The target is a thioesterase from Rhodobacterales, or possibly one domain of it. The modelled antibody site spans strands and neighboring loops, with some helical residues, and mixes hydrophobic side chains with charged ones.

Target sequence: MRQVPTVKQDYLYFEELKTRWRDSDVYGHMNNAVFYEYADTIVNSWLINKGSLNVPSSKTVGLVVETRCTYFSELKFPDLVTAGLKLNKLGNSSVHYEIGLFSNFEEKTAARISFIHVFVDVKTRKPKKIPSKLLEPLKSLMKD

Starting antibody Fv: VH: EVKLQESGGGLVQPGGSLKLSCATSGFSVGIDYMYWVRQTPEKRLEWVAYIARNDGAPYYPDTVKGRFTISRDNAKNTLYLQMSRLKSEDTAMYYCARALVGRIIVYWGQGTTVTVSS VL: DIVLTQSPSSLSASLGDTITITCHASQNIEDDLSWYQQKPGNIPKLLIYKASQLYTGVPSRFSGSGSGTGFTLTISSLQPEDIATYYCQQSYGNTDTFGGGTKLEIK

Structure prediction before any mutation:
């Protein structure tokens, strides 16, 4: 099933992202690889600011196991970029984030990024249950 | 369609209190910066409060800090301004506003009038 | 506190004229300056953001320029519907301020 653009109302947490001249190709268009960097940034920012994750001292860490990006329109330097975050699925040890990227004042996404974390033990790297402290914050990223 | 509608203005004596409301539709009130901006009888525009997205911190100019409180109720999609210890210089038309990326105000409500007079 | 000083405070011009309005910031605000138009009896409307970017639907006879401390709004080919008060606004850092406004009249 082909994905379609989403709107700002579909997302529950937002940050503004800096665009850089060096992130553009020779025609001024944003490199596709940069979109994954934006997705990683907002997920980690949310984990630290709202998820109460203390990364240096945590014994359980989320590892990225899958990312996919669907593009609908271009992002160009020096567009003002907003990133929206939500969850598509909350598993026992996995979190399926979605990030929507918006250009300037547009209400529809320029890109949708699927981003999957699996929580693992820091030392053994084997899957573990999502830390209980994260469950209520993570549920706040889910739409009913 | 984005809509913002203020209410709760009126006549109040100096030292009094009022609570303004802004009913919003067409967007979720928590996803953007929300503002109260007032316009004095002399037609000057003054920012009086904004609240950051993501249940973020409120910000105020010194002229109202400690007297005014901005808040929002995401479930009701409503923005509020609690005003206390009102002064004659607080007399103005109060606009609710939605600011997008860069804290650029793009949408304005119709305003509600507050008159502080003996 | 960042002070915005608009000049002139009022301006009288003829249809078809090109006019300029200036806004001076008391400190460097980069390009975090917006321009608003308020017609008599109406709410403010966004014209220009980030000093020079034209908001959707605004006629191309409006333009903005500047950065740092000096900013200009230019209206070319002045039309009757341009009768309004114009305000600059900065959103640098955590504060906002507005200029004092420029009332444009057609003589």
């Amino acid at each position: 099933m082909r994905q379609v653009p989403t709107v700002k109302q579909d997302y529950l947490y937002f940050e503004e992202l800096k665009t850089r001249w060096r992130d553009s190709d020779v025609y001024g268009h944003m490199n596709n690889a940069v979109f994954y960097e934006y997705a990683d940034t907002i997920v980690n920012s949310w984990l630290i600011n709202k998820g109460s994750l203390n990364v240096p001292s945590s014994k359980t860490v989320g590892l990225v196991v899958e990312t996919r990006c669907t593009y609908f329109s271009e992002l160009k330097f020096p567009d003002l970029v907003t990133a929206g975050l939500k969850l598509n699925k909350l598993g026992n040890s996995s979190v399926h984030y979605e990030i929507g990227l918006f250009s300037n004042f547009e209400e529809k996404t320029a890109a949708r990024i699927s981003f999957i974390h699996v929580f693992v033990d820091v030392k053994t790297r084997k899957p573990k249950k999502i830390p209980s402290k994260l469950l209520e914050p993570l549920k706040s990223l889910m739409k009913d | 369609e984005v809509k913002l509608q203020e209410s709760g203005g009126g006549l109040v004596q100096p030292g009094g209190s009022l609570k303004l409301s802004c009913a919003t539709s067409g967007f979720s009130v928590g996803i953007d910066y929300m503002y109260w901006v007032r316009q004095t009888p002399e037609k000057r525009l003054e920012w009086v409060a904004y609240i950051a997205r993501n249940d973020g911190a409120p910000y105020y100019p010194d002229t109202v800090k400690g007297r005014f409180t901005i808040s929002r109720d995401n479930a009701k999609n409503t923005l509020y301004l609690q005003m206390s210890r009102l002064k004659s210089e607080d007399t103005a038309m109060y606009y609710c506003a939605r600011a997008l990326v860069g804290r650029i105000i793009v949408y304005w409500g119709q305003g509600t009038t507050v008159t502080v007079s003996s | 506190d960042i002070v915005l000083t608009q000049s002139p405070s009022s301006l009288s011009a003829s249809l078809g004229d090109t006019i300029t309005i200036t806004c001076h910031a008391s400190q460097n605000i980069e390009d975090d300056l917006s321009w608003y138009q308020q017609k008599p009896g109406n709410i403010p409307k966004l014209l220009i953001y980030k000093a020079s970017q034209l908001y959707t639907g605004v006629p191309s006879r409006f333009s903005g320029s500047g950065s740092g401390t000096g900013f200009t709004l230019t209206i070319s080919s002045l039309q009757p519907e341009d009768i309004a008060t114009y305000y600059c606004q900065q959103s640098y850092g955590n504060t906002d301020t507005f200029g004092g406004g420029t009332k444009l009249e057609i003589k």

All structures and binding outcomes here were computed, and none was measured. Numbering runs sequentially along each chain. Antibody residues are marked heavy or light, and unmarked residues belong to the target. Each variant was built on and compared with the best design so far, called the reference.

### Variant 1: heavy G102Q

Once heavy G102Q was introduced, the predicted interaction stayed about the same. Glycine and glutamine at this CDR-H3 position both hydrogen-bonded to target E16 through their backbone, so the added side chain apparently contributed little. Heavy V101 lost its contact with N104, and the starting design remained the reference.

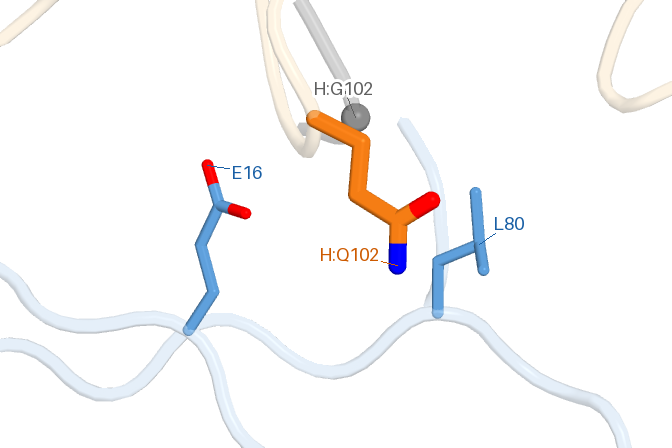
Heavy G102Q beside target E16 and L80, with the old side chain gray, the new one orange and target residues blue. Only one of the repeated predictions is pictured each time, with dashes for its possible hydrogen bonds; some don't hold up in repeat predictions, and the text doesn't count them.

### Variant 2: heavy D55Y

Heavy D55Y seemed to hurt predicted binding and was dropped. Neither aspartate nor tyrosine at this CDR-H2 position touched the target consistently, so the contacts did not explain the loss.

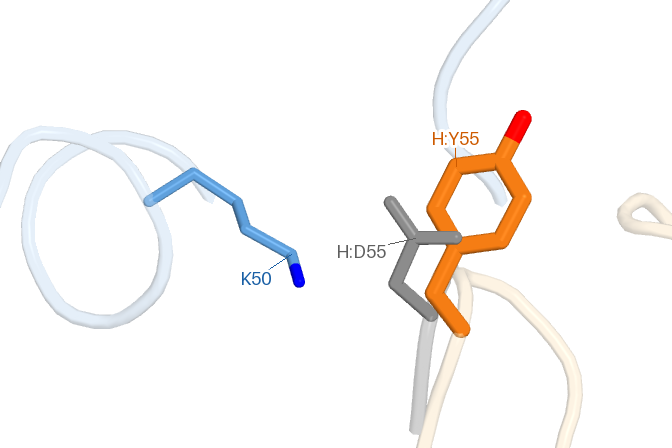
Heavy D55Y with target K50.

### Variant 3: heavy F27Y/R53Y

The expected effect of heavy F27Y/R53Y was little change in binding, and neither edit was kept. In CDR-H2, heavy Y53 still lay against F14, but replaced arginine's salt bridge to E16 with packing and a hydrogen bond to that residue's backbone. Heavy position 27, in CDR-H1, only grazed Q9 either way. A salt bridge appeared between heavy D32 and K8 while the one from heavy R98 to E107 disappeared, so gains and losses may have cancelled.

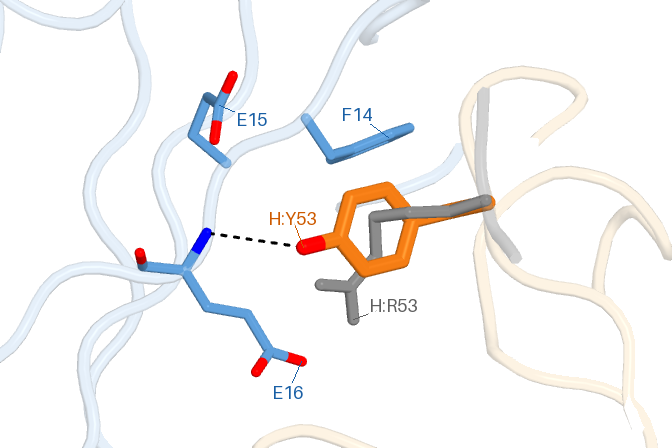
Heavy R53Y with target F14, E15 and E16.

### Variant 4: heavy I31L/N54Y

With heavy I31L/N54Y in place, the predicted interaction weakened sharply, and the pair was discarded. Heavy I31 in CDR-H1 had rested against K8 and F14. Heavy N54 in CDR-H2 had contacted Y13 and F14 and hydrogen-bonded to the F14 backbone and to K50. The variant could not be placed reliably. Tyrosine may have been too bulky for asparagine's polar niche, though the leucine could also have mattered.

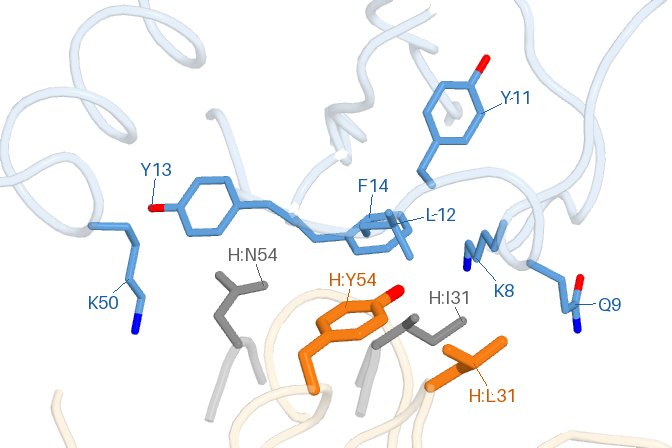
Heavy I31L/N54Y with target residues including K8, Y13, F14 and K50.

### Variant 5: heavy I104G/light Y49W

Heavy I104G/light Y49W looked very damaging to modelled binding and was rejected. Heavy I104 in CDR-H3 and light Y49 in the framework had both packed against F105, with the tyrosine also reaching L80. No dependable pose emerged. Removing one side chain while enlarging the other plausibly spoiled the fit around F105.

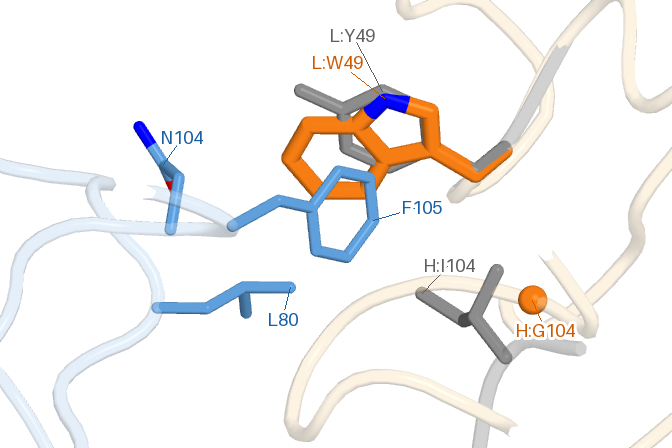
Heavy I104G/light Y49W laid onto the reference pose, with target L80, N104 and F105.

### Variant 6: heavy Y33K/N54V

The computed effect of heavy Y33K/N54V was much weaker binding, so the reference stood. Heavy Y33 in CDR-H1 had only brushed E16, whereas heavy N54 had bonded to the F14 backbone. Valine's side chain cannot hydrogen-bond, which may have contributed, but the pose was uncertain and neither edit was isolated.

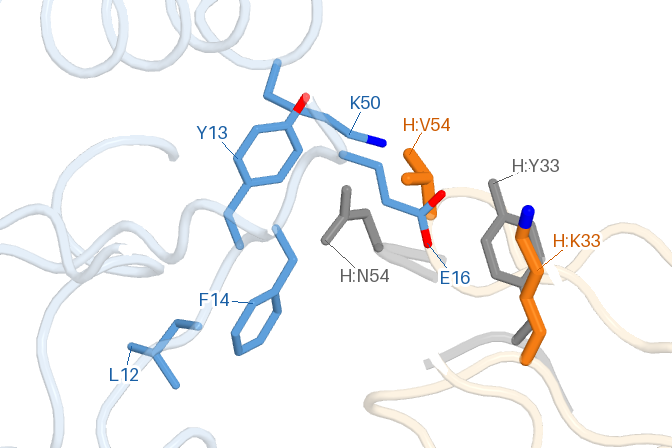
Heavy Y33K/N54V with target L12, Y13, F14, E16 and K50.

### Variant 7: heavy L100M

Once heavy L100M went in, the predicted interaction strengthened, and this became the reference. Both residues packed against F105 from CDR-H3. Flexible, unbranched methionine may have fitted the ring better, although the contacts showed no clear difference.

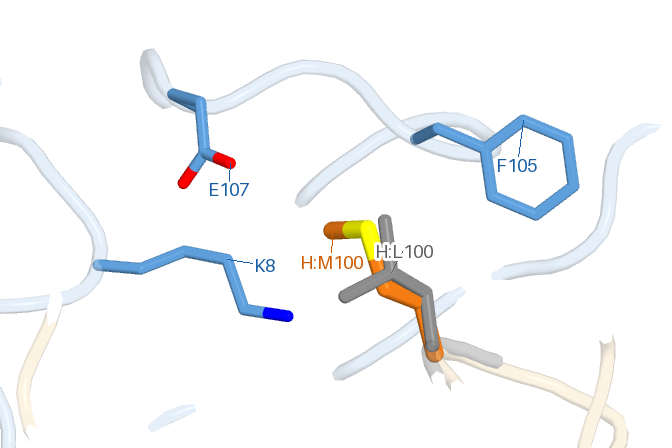
Heavy L100M with target K8, F105 and E107.

### Variant 8: heavy N54A/light Q53Y

Heavy N54A/light Q53Y appeared to hurt predicted binding badly and was set aside. Alanine gave up the Y13 contact and the hydrogen bond to the F14 backbone, while heavy R53 and heavy V101 stopped packing against E16. In CDR-L2, light Y53 settled against P78, which glutamine had scarcely reached. That added contact apparently could not offset the losses.

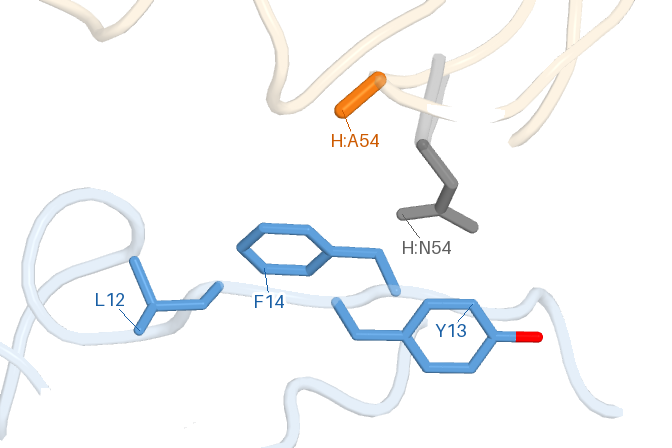
Heavy N54A with target L12, Y13 and F14.

### Variant 9: heavy I104N

The expected result of heavy I104N was far weaker binding, and it was not kept. Isoleucine had packed against F105, and with asparagine the complex had no reliable pose. Since the two are broadly similar in size, this single edit suggested a need for hydrophobic character here.

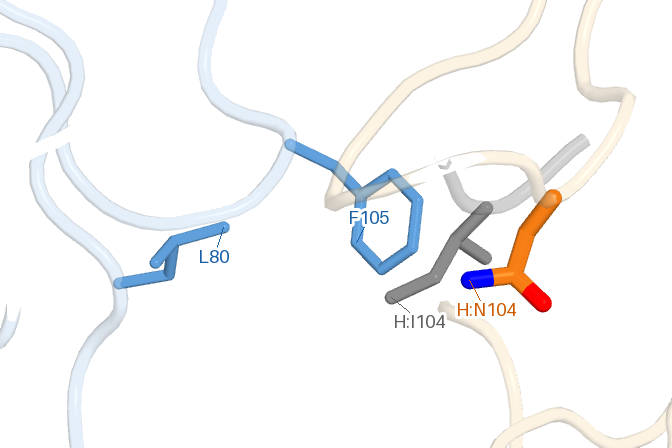
Heavy I104N with target L80 and F105.

### Variant 10: heavy G102Q/light Q53R

After heavy G102Q/light Q53R was introduced, the modelled interaction strengthened, and both edits joined the reference. Heavy Q102 kept its backbone bond to E16 and now also touched L80. Light R53 packed against P78 and hydrogen-bonded to its backbone, a job suited to arginine's long reach, although heavy R53 lost its packing with E16. Heavy G102Q alone had been neutral on an earlier background, so the gain probably came from the new arginine or the combination.

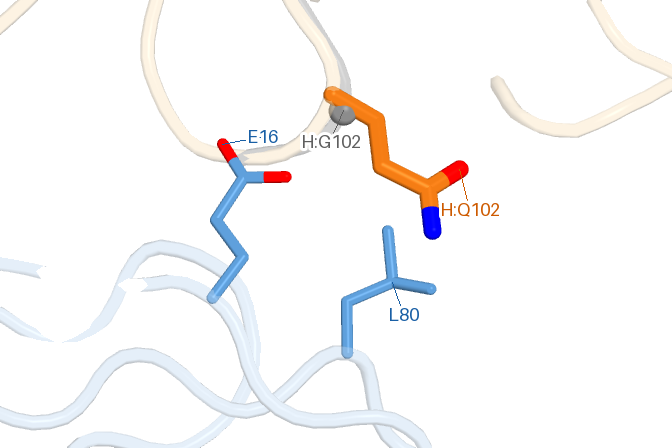
Heavy G102Q with target E16 and L80.

### Variant 11: light Y55F

Light Y55F seemed neutral for predicted binding, and tyrosine stayed. Either ring at this CDR-L2 position lay against F105, suggesting that the hydroxyl added little.

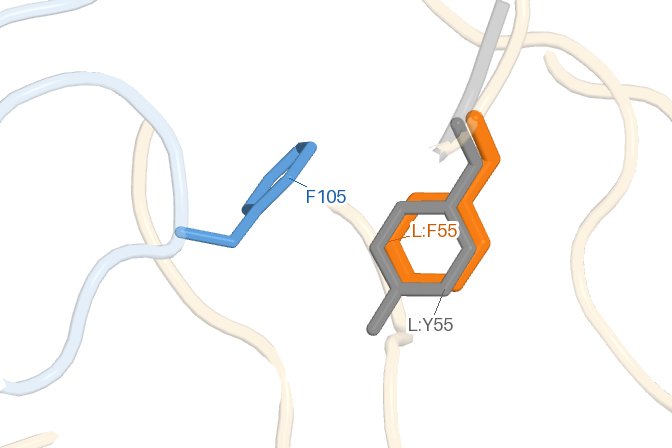
Light Y55F with target F105.

### Variant 12: heavy R98K

The predicted effect of heavy R98K was weaker binding, so arginine was retained. From CDR-H3 it had formed a salt bridge with E107 despite the nearby positive K8. Lysine made no lasting target contact, and the heavy D32 bridge to K8 and heavy Q102 contact with L80 also vanished. Charge alone seemed insufficient without arginine's reach and broad guanidinium group.

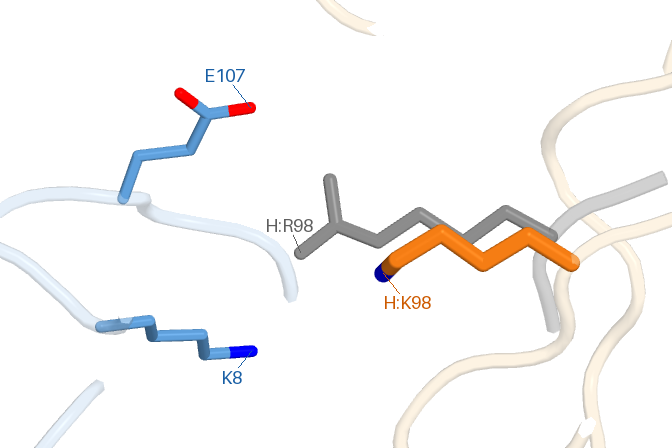
Heavy R98K with target K8 and E107.

### Variant 13: heavy F27Y/light Y55V

With heavy F27Y/light Y55V introduced, the computed interaction was essentially unaltered, and the reference stood. Heavy position 27 went from a backbone hydrogen bond with Q9 to a glancing touch. Light V55 lost the tyrosine's contact with F105, but light L46 now met that ring, perhaps compensating.

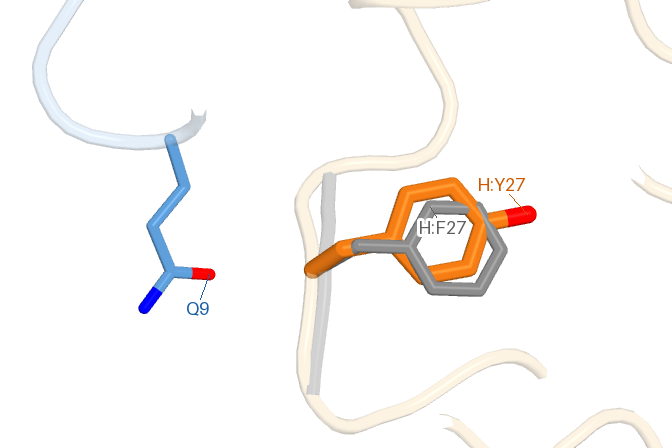
Heavy F27Y with target Q9.

### Variant 14: heavy M100I/I104Y

Heavy M100I/I104Y seemed to reduce predicted binding and was dropped. Heavy I100 still packed against F105 and added a hydrogen bond from its backbone to K8, but heavy Y104 only skimmed L80 and F105. The heavy R98 bridge to E107 and heavy V101 contact with E16 were lost too. These losses may have outweighed new packing by heavy Q102 and light L46.

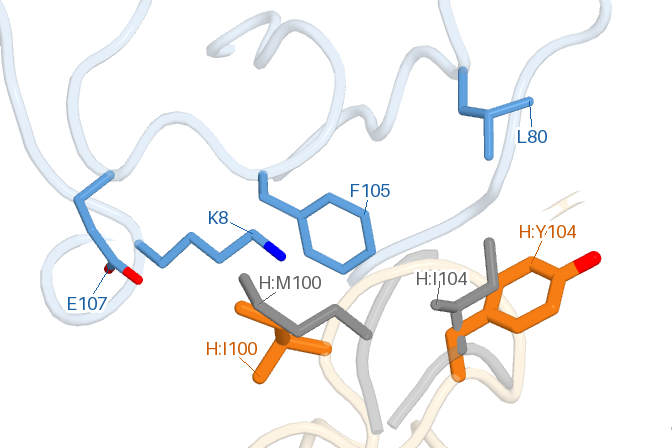
Heavy M100I/I104Y with target K8, L80, F105 and E107.

### Variant 15: heavy G30N/I31S

The expected effect of heavy G30N/I31S was stronger binding, and both CDR-H1 edits were carried forward. Heavy position 30 had no consistent target contact before or after. Heavy S31 let go of K8 but stayed against F14, while heavy R53 gained packing with E16 and heavy N54 with F14. Heavy R53 also no longer sat near the like-charged K8. The pair may have helped indirectly, by letting CDR-H2 seat better.

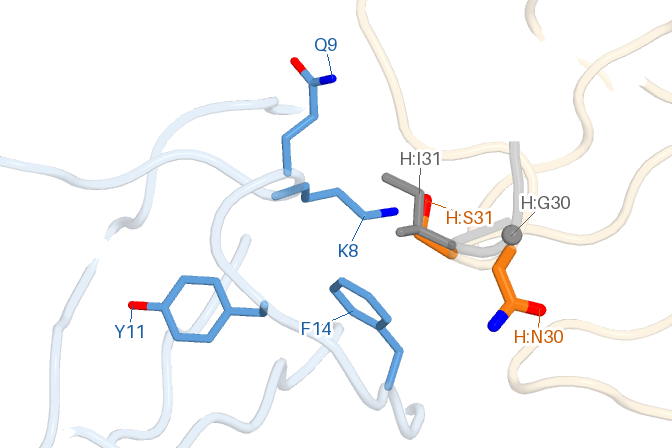
Heavy G30N/I31S with target K8, Q9, Y11 and F14.

### Variant 16: heavy R98E/M100Y

Once heavy R98E/M100Y was introduced, the predicted interaction weakened greatly, and the pair was rejected. Heavy E98 put a negative charge beside E107 where a salt bridge had been. Heavy Y100 kept the F105 contact and hydrogen-bonded to E107, but heavy V101 came off F105 and heavy Q102 off L80. Repulsion was a plausible cause, though tyrosine's bulk could have contributed.

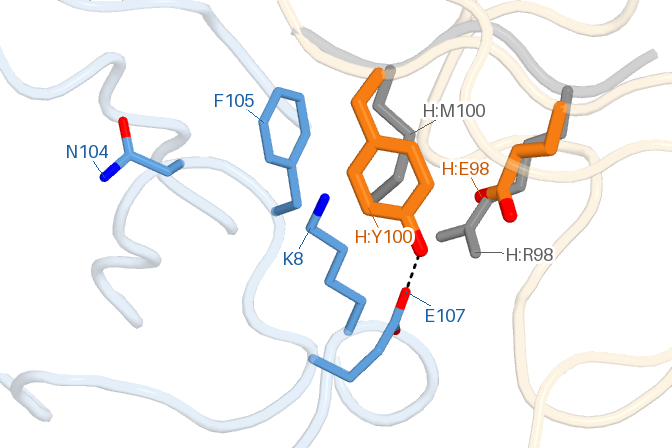
Heavy R98E/M100Y with target K8, N104, F105 and E107.

### Variant 17: heavy S31E/V101H

Heavy S31E/V101H appeared to hurt modelled binding and was not adopted. Heavy E31 gained a salt bridge to K8 but also approached the negative E107. In CDR-H3, heavy H101 retained valine's packing partners and added hydrogen bonds to E16 and the N104 backbone, while heavy Q102 lost its hold on E16 and L80. The new bonds apparently did not repay the repulsion and lost contacts.

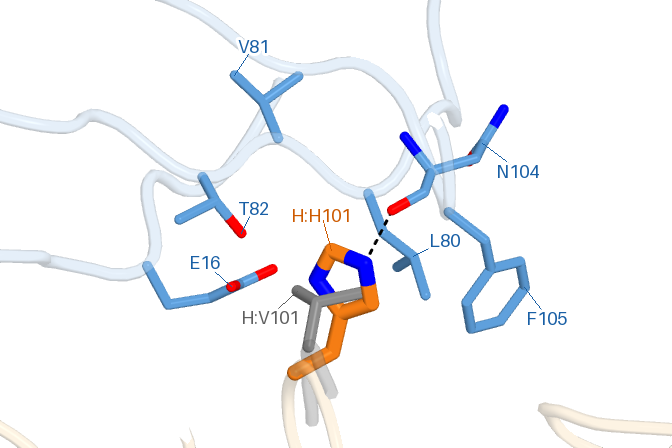
Heavy V101H with target residues including E16, L80, N104 and F105.

### What the predictions favor

The best design was variant 15, carrying heavy G30N/I31S/L100M/G102Q and light Q53R. It was predicted to bind far better than the start, with a confidently modelled interface.

Final sequence: VH: EVKLQESGGGLVQPGGSLKLSCATSGFSVNSDYMYWVRQTPEKRLEWVAYIARNDGAPYYPDTVKGRFTISRDNAKNTLYLQMSRLKSEDTAMYYCARAMVQRIIVYWGQGTTVTVSS VL: DIVLTQSPSSLSASLGDTITITCHASQNIEDDLSWYQQKPGNIPKLLIYKASRLYTGVPSRFSGSGSGTGFTLTISSLQPEDIATYYCQQSYGNTDTFGGGTKLEIK

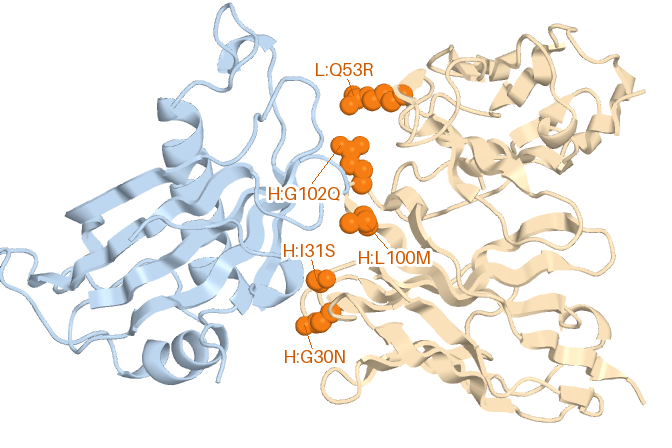
The final complex, with the target pale blue, the binder pale orange and side chains changed from the start as orange spheres.

The predictions favor hydrophobic side chains around target F105 and L80, supplied by heavy M100, heavy V101, heavy I104, heavy V106 and light Y49. Methionine did better than leucine at heavy 100, and every variant replacing heavy I104 fared worse. Light 55 was more forgiving.

They also favor specific polar partners: arginine at heavy 98 for E107, and asparagine at heavy 54 for the F14 backbone, although the latter was only replaced alongside other edits. Heavy R53 and heavy D32 paired with E16 and K8, respectively. Heavy N30 with a small heavy S31 helped as a pair, as did heavy Q102 with light R53 reaching the P78 backbone.

The changes to avoid, on this evidence, are polar, tiny or bulky residues at heavy 104, a shorter or reversed charge at heavy 98, and loss of the heavy 54 amide. Extra contacts were no guarantee of improvement when established ones were lost nearby.